# Antibody mutations at a transposase surface

The target is a transposase, an enzyme that moves DNA segments; this sequence may represent just one domain.

Target sequence: MDILRHSYRKKGQIEFWFDEFPHSPAVLTPIRHYYFVRYVKWSRHDPPVTRKDLEKMEILANTMLGTLQDYRKRKAYKSPLS

Starting antibody Fv: VH: QVQLQESGPGLVKPSETLSLTCTVSGGSISSDDYAWGWIRQPPGKGLEWIGSILFREDTAYNPSLKSRVTISVDTSKNQFSLKMNSMTAADTAVYYCARLDDSGGNYRVRLNDLSFAYWGQGTLVTVSS VL: QSALTQPPSVSGAPGQRVAISCTGSSANLGERTYVHWYQQLPRTAPKLLIYGDDKRPSGVPDRFSGSQSGTSASLVITGLQPEDEADYFCQSFDFDDEAYVFGTGTKVTVL

Predicted starting complex, target first:
Amino acid sequence: MDILRHSYRKKGQIEFWFDEFPHSPAVLTPIRHYYFVRYVKWSRHDPPVTRKDLEKMEILANTMLGTLQDYRKRKAYKSPLS
Amino acid sequence: QVQLQESGPGLVKPSETLSLTCTVSGGSISSDDYAWGWIRQPPGKGLEWIGSILFREDTAYNPSLKSRVTISVDTSKNQFSLKMNSMTAADTAVYYCARLDDSGGNYRVRLNDLSFAYWGQGTLVTVSS
Amino acid sequence: QSALTQPPSVSGAPGQRVAISCTGSSANLGERTYVHWYQQLPRTAPKLLIYGDDKRPSGVPDRFSGSQSGTSASLVITGLQPEDEADYFCQSFDFDDEAYVFGTGTKVTVL
Repeated sequence: MDILRHSYRKKGQIEFWFDEFPHSPAVLTPIRHYYFVRYVKWSRHDPPVTRKDLEKMEILANTMLGTLQDYRKRKAYKSPLS
Repeated sequence: QVQLQESGPGLVKPSETLSLTCTVSGGSISSDDYAWGWIRQPPGKGLEWIGSILFREDTAYNPSLKSRVTISVDTSKNQFSLKMNSMTAADTAVYYCARLDDSGGNYRVRLNDLSFAYWGQGTLVTVSS
Repeated sequence: QSALTQPPSVSGAPGQRVAISCTGSSANLGERTYVHWYQQLPRTAPKLLIYGDDKRPSGVPDRFSGSQSGTSASLVITGLQPEDEADYFCQSFDFDDEAYVFGTGTKVTVL
């Protein structure tokens, strides 16, 4: 899986296209110091997106954005109280 | 098996803030695999999604309600909560909390693949002066 | 706010087939969306009946089936039984509003 292209959205979100899903861009959103897939605009022309595919998308995006170290530590961050 | 229970006041005065809590048992609210949401149903009417808190603390709200709704999590109590400001008679409804699940197997994506797999019993909130 | 359109009611005798339509737009019911279905028995919470267009959770009988084509989805009940008398709601995700949307609901009456 490789990144084909990206485009910036409002509210700091970034849209990424991946070679394995060329018709199905993933919308990533920033949380604290890293990004995660909020949703994929999936097309029936593409294969189904699995959990492993979502994790690969997140790894590739955070690598490109320079946030991979924070992404890998994400389980160490606790949710703030409401 | 996960279970959800709503708690809070059954009566709210107009212009006041509704505060509801959903207590989760038989599972962890801190899981990266699930989202947690609030849905309401006015008596004799259909279902309306209010909002959800997603894994990693992301939130999503119904655009028609977003200006007056806040959803939050208390991981130490395994609970999530709804606050809705400026209540009116039109907000009288049964309020449900729910867990949103992915479809399992070859499913398409987080937000647009989620179903409301487990529901609380619901709590009637009446807005009356 | 958009909603998915369903017929207000359908009816059938025990053993018959009934179908419930759910119609949306390309933004909320189409190639990019799954449709889910819920059964709500009187005075109870909704229960997930069909997910991912056509999949049944454990414990849901195979006489319930779902499908999607174009901007429409369908729930079919074969071998209609008295306990199937309930409200049925479809649900999807609207990409324009970034919101979960429910159908208007269909009451199934068993004659």

The site spans a strand from Phe36 to Val40, the following loop through Thr50, and a helix bearing Arg51, Leu54 and Glu58. It mixes positive charges with hydrophobic side chains. Antibody residues carry H: (heavy) or L: (light) and are numbered sequentially along each chain; unprefixed residues are the target's.

All structures and outcomes are computed, not measured, with effects on binding judged from how each predicted complex scores.

## Trial 1: H:p.Asp33Pro + H:p.Asn112Arg

This CDR-H1 and CDR-H3 pair ranks worse than the start. Originally, H:Asp33 forms a salt bridge with Arg51 and H:Asn112 hydrogen-bonds to the Val40 backbone. The variant cannot be placed reliably. Losing the acid or adding a long cation near a basic surface could each be responsible.

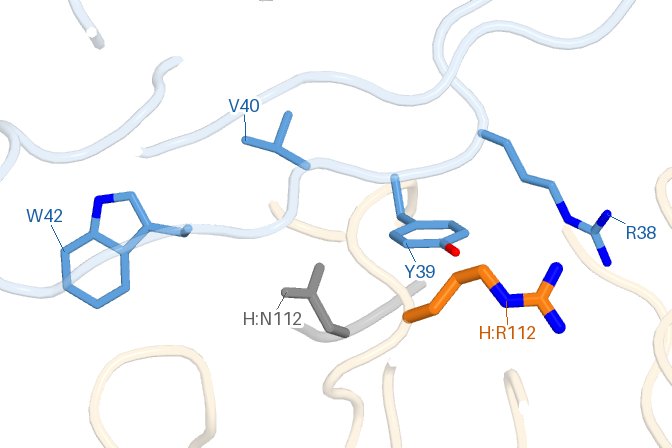
H:p.Asn112Arg near Arg38, Tyr39, Val40 and Trp42, with the old side chain gray, the new one orange and target residues blue. These views use one predicted model apiece and draw its polar contacts as dashes; the text follows the consensus of the predictions, so the two can differ.

## Trial 2: H:p.Leu111Tyr

The ranking is about level with the start after this CDR-H3 mutation. Tyrosine lies against Arg38 and Tyr39, as leucine does. Elsewhere, H:Arg108 gains a backbone hydrogen bond with Val49 and L:Phe93 meets Tyr39, without a net benefit.

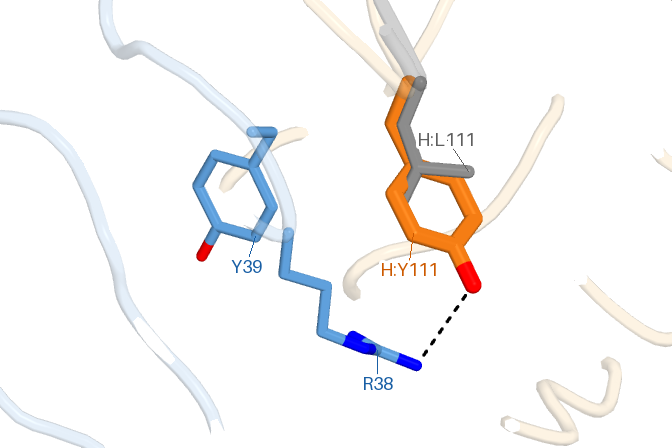
H:p.Leu111Tyr beside Arg38 and Tyr39.

## Trial 3: L:p.Arg32Lys

Swapping cations in CDR-L1 leaves the ranking essentially unchanged. Lysine keeps arginine's contacts with Lys41 and Trp42 and adds Ser43, but drops the hydrogen bond to the Lys41 backbone. H:Tyr107 also leaves Arg51. Either long, basic side chain seems acceptable here.

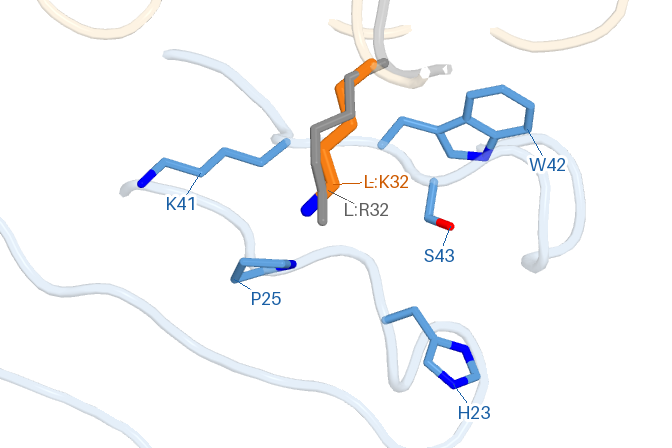
L:p.Arg32Lys with His23, Pro25, Lys41, Trp42 and Ser43.

## Trial 4: H:p.Arg108His

Histidine at this CDR-H3 position ranks about the same as the start. It rests against Trp42, like arginine, and adds a backbone hydrogen bond with Val49. L:Glu31 gains a hydrogen bond to His45 and L:Tyr34 reaches Trp42, so extra contacts alone do not guarantee a better rank.

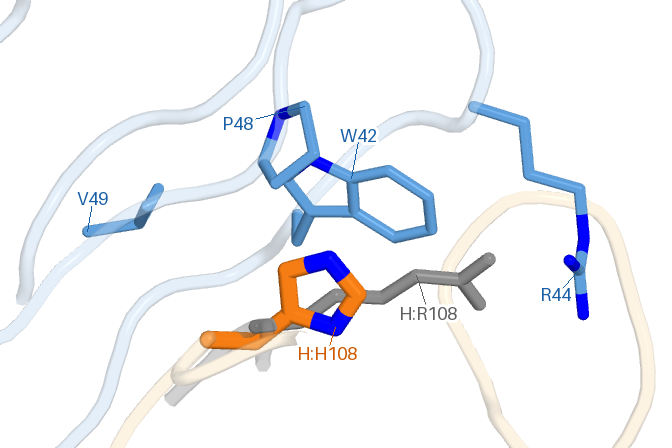
H:p.Arg108His among Trp42, Arg44, Pro48 and Val49.

## Trial 5: H:p.Arg108Ser + L:p.Leu29Ile

Together these make no real difference to the ranking. The small serine touches Val40 where arginine touches Trp42, while L:29, in CDR-L1, has no consistent target contact as either residue. Their individual effects cannot be separated.

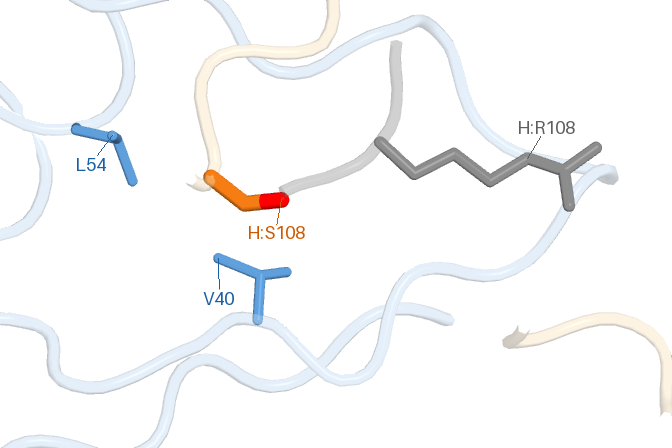
H:p.Arg108Ser near Val40 and Leu54, with the old binder laid onto the new pose.

## Trial 6: H:p.Ile29Thr + H:p.Asn106Asp

This pair ranks better and becomes the best design so far. H:29, in CDR-H1, makes no lasting target contact before or after. In CDR-H3, H:Asn106 leans on Pro48, whereas aspartate only grazes Thr50; H:Arg108 gains the backbone bond with Val49. Added negative charge may suit this basic site, but neither mutation is tested alone. Both carry forward.

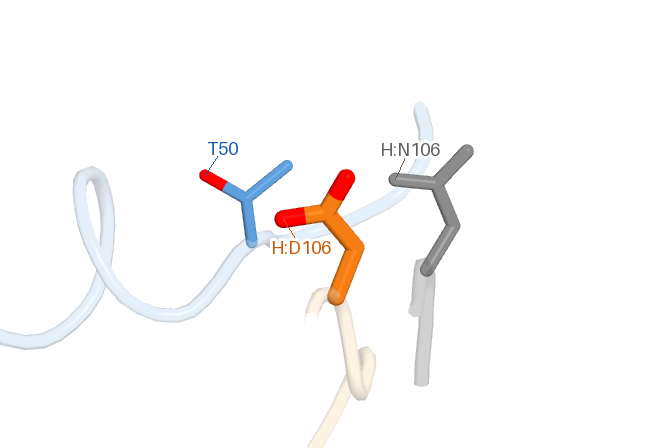
H:p.Asn106Asp near Thr50, with the old binder laid onto the new pose.

## Trial 7: H:p.Ala60Leu + H:p.Asn112Asp

Against the new best, this combination ranks worse. Beforehand, H:Ala60 in CDR-H2 just brushes Arg38 and H:Asn112 bonds to the Val40 backbone; afterward, no dependable binding position emerges. Leucine may crowd the interface, and aspartate lacks asparagine's hydrogen-bond-donating amide. Both replacements of H:Asn112 accompany losses, though each comes with another mutation.

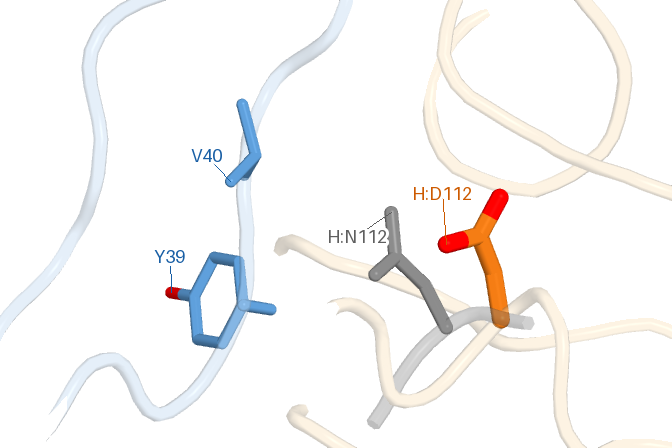
H:p.Asn112Asp near Tyr39 and Val40, with the variant laid onto the earlier design's pose.

## Trial 8: H:p.Leu111Tyr

On the updated background, tyrosine ranks worse. Here H:Leu111 touches Arg38 and Tyr39 and shares a backbone hydrogen bond with Arg38. Tyrosine keeps only the packing against Arg38, and neighboring H:Arg110 loses its packing with Arg38 and Leu54. The ring tolerated in trial 2 may fit less easily in this version of the loop.

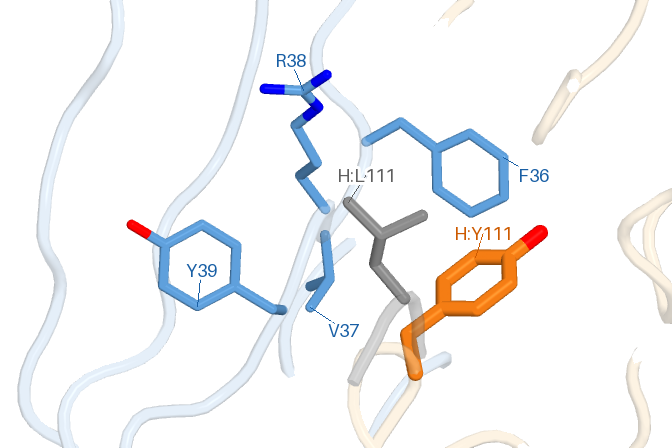
H:p.Leu111Tyr alongside Phe36, Val37, Arg38 and Tyr39.

## Trial 9: H:p.Arg108Ser

Serine alone ranks far better, and the mutation joins the best design so far. It preserves the backbone bond with Val49 while trading arginine's packing against Val49 for contact with Arg51. H:Tyr107 gains Thr50, H:Val109 gains Val49, and H:Glu57 gains Ile31.

Removing a bulky cation near Arg51 plausibly lets CDR-H3 settle closer. Context evidently matters: the same serine brings no gain in trial 5, which includes L:p.Leu29Ile and lacks the trial 6 pair.

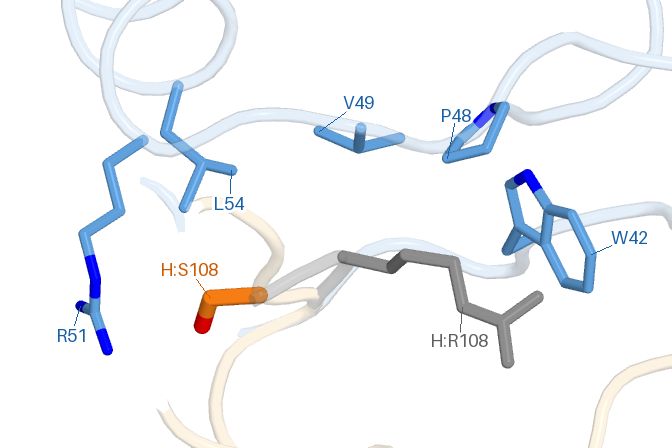
H:p.Arg108Ser among Trp42, Pro48, Val49, Arg51 and Leu54.

## Trial 10: H:p.Glu57Asp

Shortening this CDR-H2 acid ranks far worse. Aspartate retains the salt bridge with Arg32 but loses glutamate's contact with Ile31. The antibody moves, separating H:Phe55 from Phe36, L:Phe93 from Tyr39 and L:Phe95 from Lys41. Glutamate's extra methylene probably lets it reach Arg32 without pulling the interface out of place.

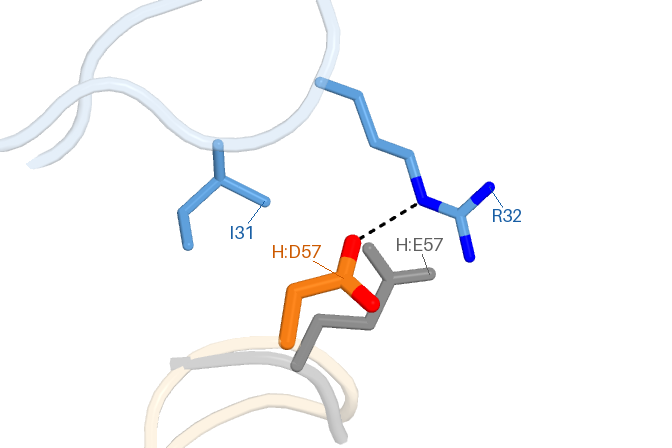
H:p.Glu57Asp beside Ile31 and Arg32.

## Trial 11: H:p.Ser108Met + L:p.Phe93Ile

The double mutant ranks far worse than the best design so far. H:Ser108 sits against Val49 and Arg51, and L:Phe93, in CDR-L3, against Tyr39; with both replaced, the complex is too uncertain to read. Methionine restores bulk and isoleucine removes an aromatic ring, and either could contribute.

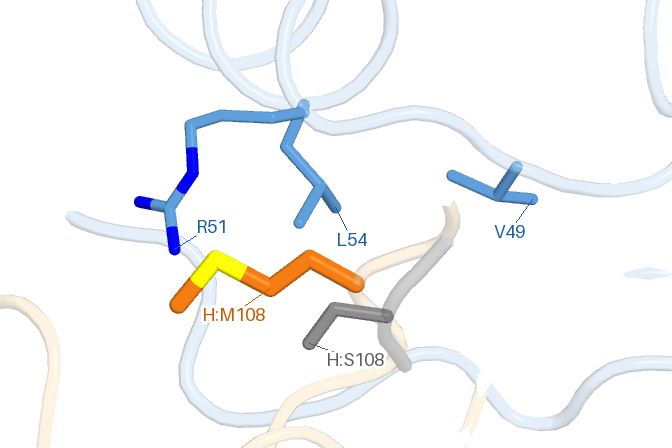
H:p.Ser108Met near Val49, Arg51 and Leu54.

## Trial 12: H:p.Asp58Gln

This single CDR-H2 mutation ranks far worse. Aspartate nestles against Phe36 and forms a salt bridge with Arg38, while the glutamine variant yields no trustworthy arrangement. Glutamine is both neutral and longer, suggesting that charge, a compact fit or both matter here.

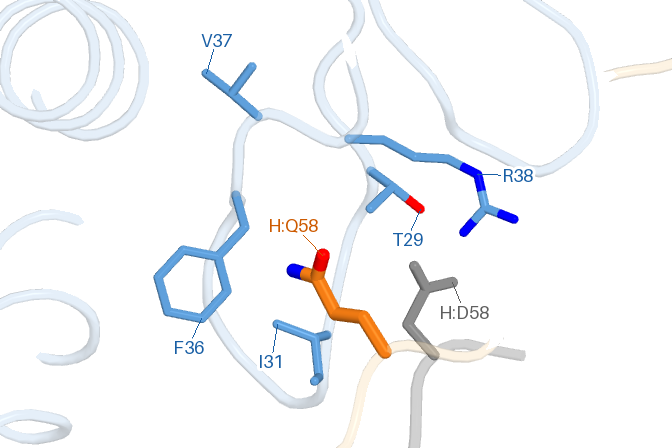
H:p.Asp58Gln with Thr29, Ile31, Phe36, Val37 and Arg38.

## Trial 13: H:p.Gly105Ile

With isoleucine in this CDR-H3 position, the design ranks far worse. Glycine's backbone hydrogen-bonds to Arg51, whereas isoleucine holds no persistent target contact. H:Asp106 loses its backbone bond with Arg51, H:Tyr107 leaves Thr50, and H:Glu57 loses packing against Arg32. A branched side chain probably hinders a loop shape that glycine allows.

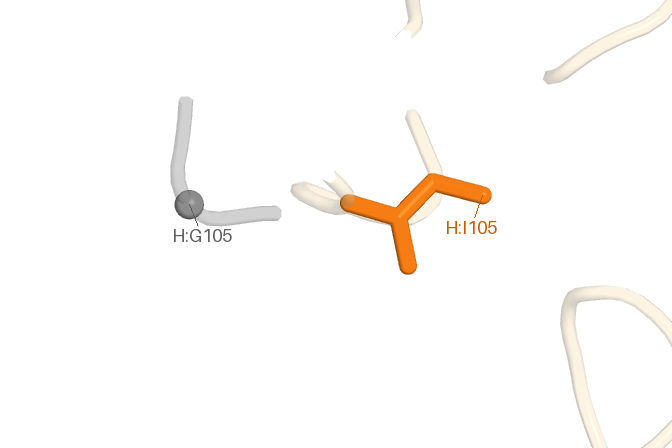
H:p.Gly105Ile, with the old binder laid onto the new pose and no target residue close enough to draw.

## Trial 14: L:p.Glu31Asn

This CDR-L1 variant also ranks far worse. Glutamate hydrogen-bonds to Ser43 and lies along Arg44, but asparagine merely skims Trp42. The antibody repositions, and L:Arg32 loses its hold on His23 and Lys41. A shorter, neutral side chain seems less able to secure this basic loop.

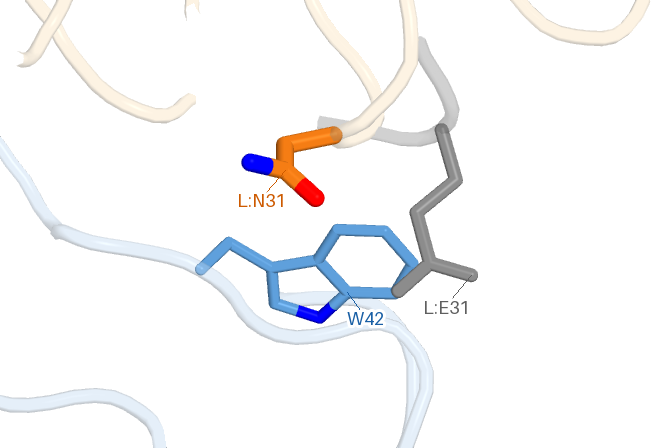
L:p.Glu31Asn near Trp42, with the old binder laid onto the new pose.

## Trial 15: H:p.Leu111Phe + L:p.Glu31Asp

These two mutations together rank far worse. Phenylalanine preserves leucine's contacts with Arg38 and Tyr39. Aspartate stays against Arg44 and exchanges the Ser43 hydrogen bond for a backbone bond with Arg44, which L:Gln68 now also reaches. The contacts do not explain so large a drop, and neither mutation can be singled out.

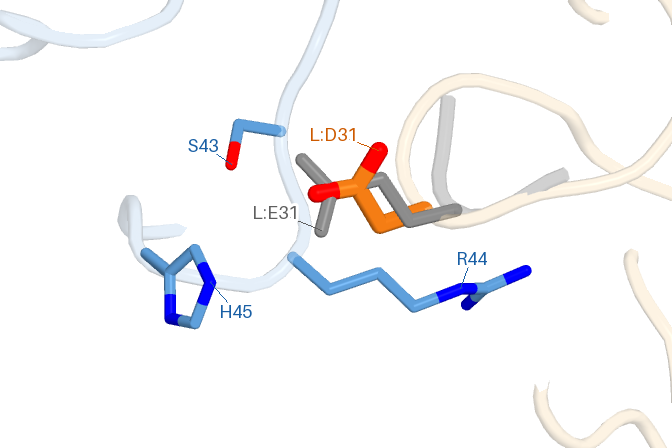
L:p.Glu31Asp beside Ser43, Arg44 and His45.

## The resulting design

The overall best comes from trial 9 and carries H:p.Ile29Thr + H:p.Asn106Asp + H:p.Arg108Ser. It ranks far better than the start, with moderate confidence in its predicted interface.

Final sequence: VH: QVQLQESGPGLVKPSETLSLTCTVSGGSTSSDDYAWGWIRQPPGKGLEWIGSILFREDTAYNPSLKSRVTISVDTSKNQFSLKMNSMTAADTAVYYCARLDDSGGDYSVRLNDLSFAYWGQGTLVTVSS VL: QSALTQPPSVSGAPGQRVAISCTGSSANLGERTYVHWYQQLPRTAPKLLIYGDDKRPSGVPDRFSGSQSGTSASLVITGLQPEDEADYFCQSFDFDDEAYVFGTGTKVTVL

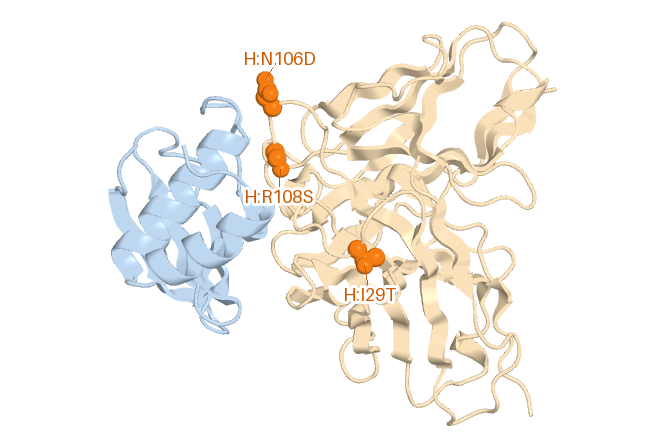
The whole final complex, with the target pale blue, the binder pale orange and side chains that differ from the start as orange spheres.

## What this target wants from a binder

The predictions favor acids of the right length facing the target's arginines: H:Glu57 at Arg32, H:Asp58 at Arg38, and L:Glu31 at Ser43 and Arg44. Untested salt bridges also link H:Asp102 to Arg51, L:Glu98 to Arg9 and Arg38, and H:Arg110 to Glu58.

They favor a CDR-H3 that lies close enough for backbone hydrogen bonds, with flexible H:Gly105 and H:Asp106 at Arg51, small H:Ser108 at Val49, and H:Leu111 at Arg38. The amide of H:Asn112 appears worth keeping, although that evidence comes from paired mutations. Aromatic side chains supply further packing: H:Phe55 at Phe36, and L:Phe93 and L:Phe95 at Tyr39.

On this final background, the predictions argue against shortening H:Glu57, replacing H:Asp58 or L:Glu31 with neutral amides, and adding bulk at H:105. More tentatively, they discourage large residues at H:108 and aromatic rings at H:111, two positions where the result appears to depend on the rest of the design.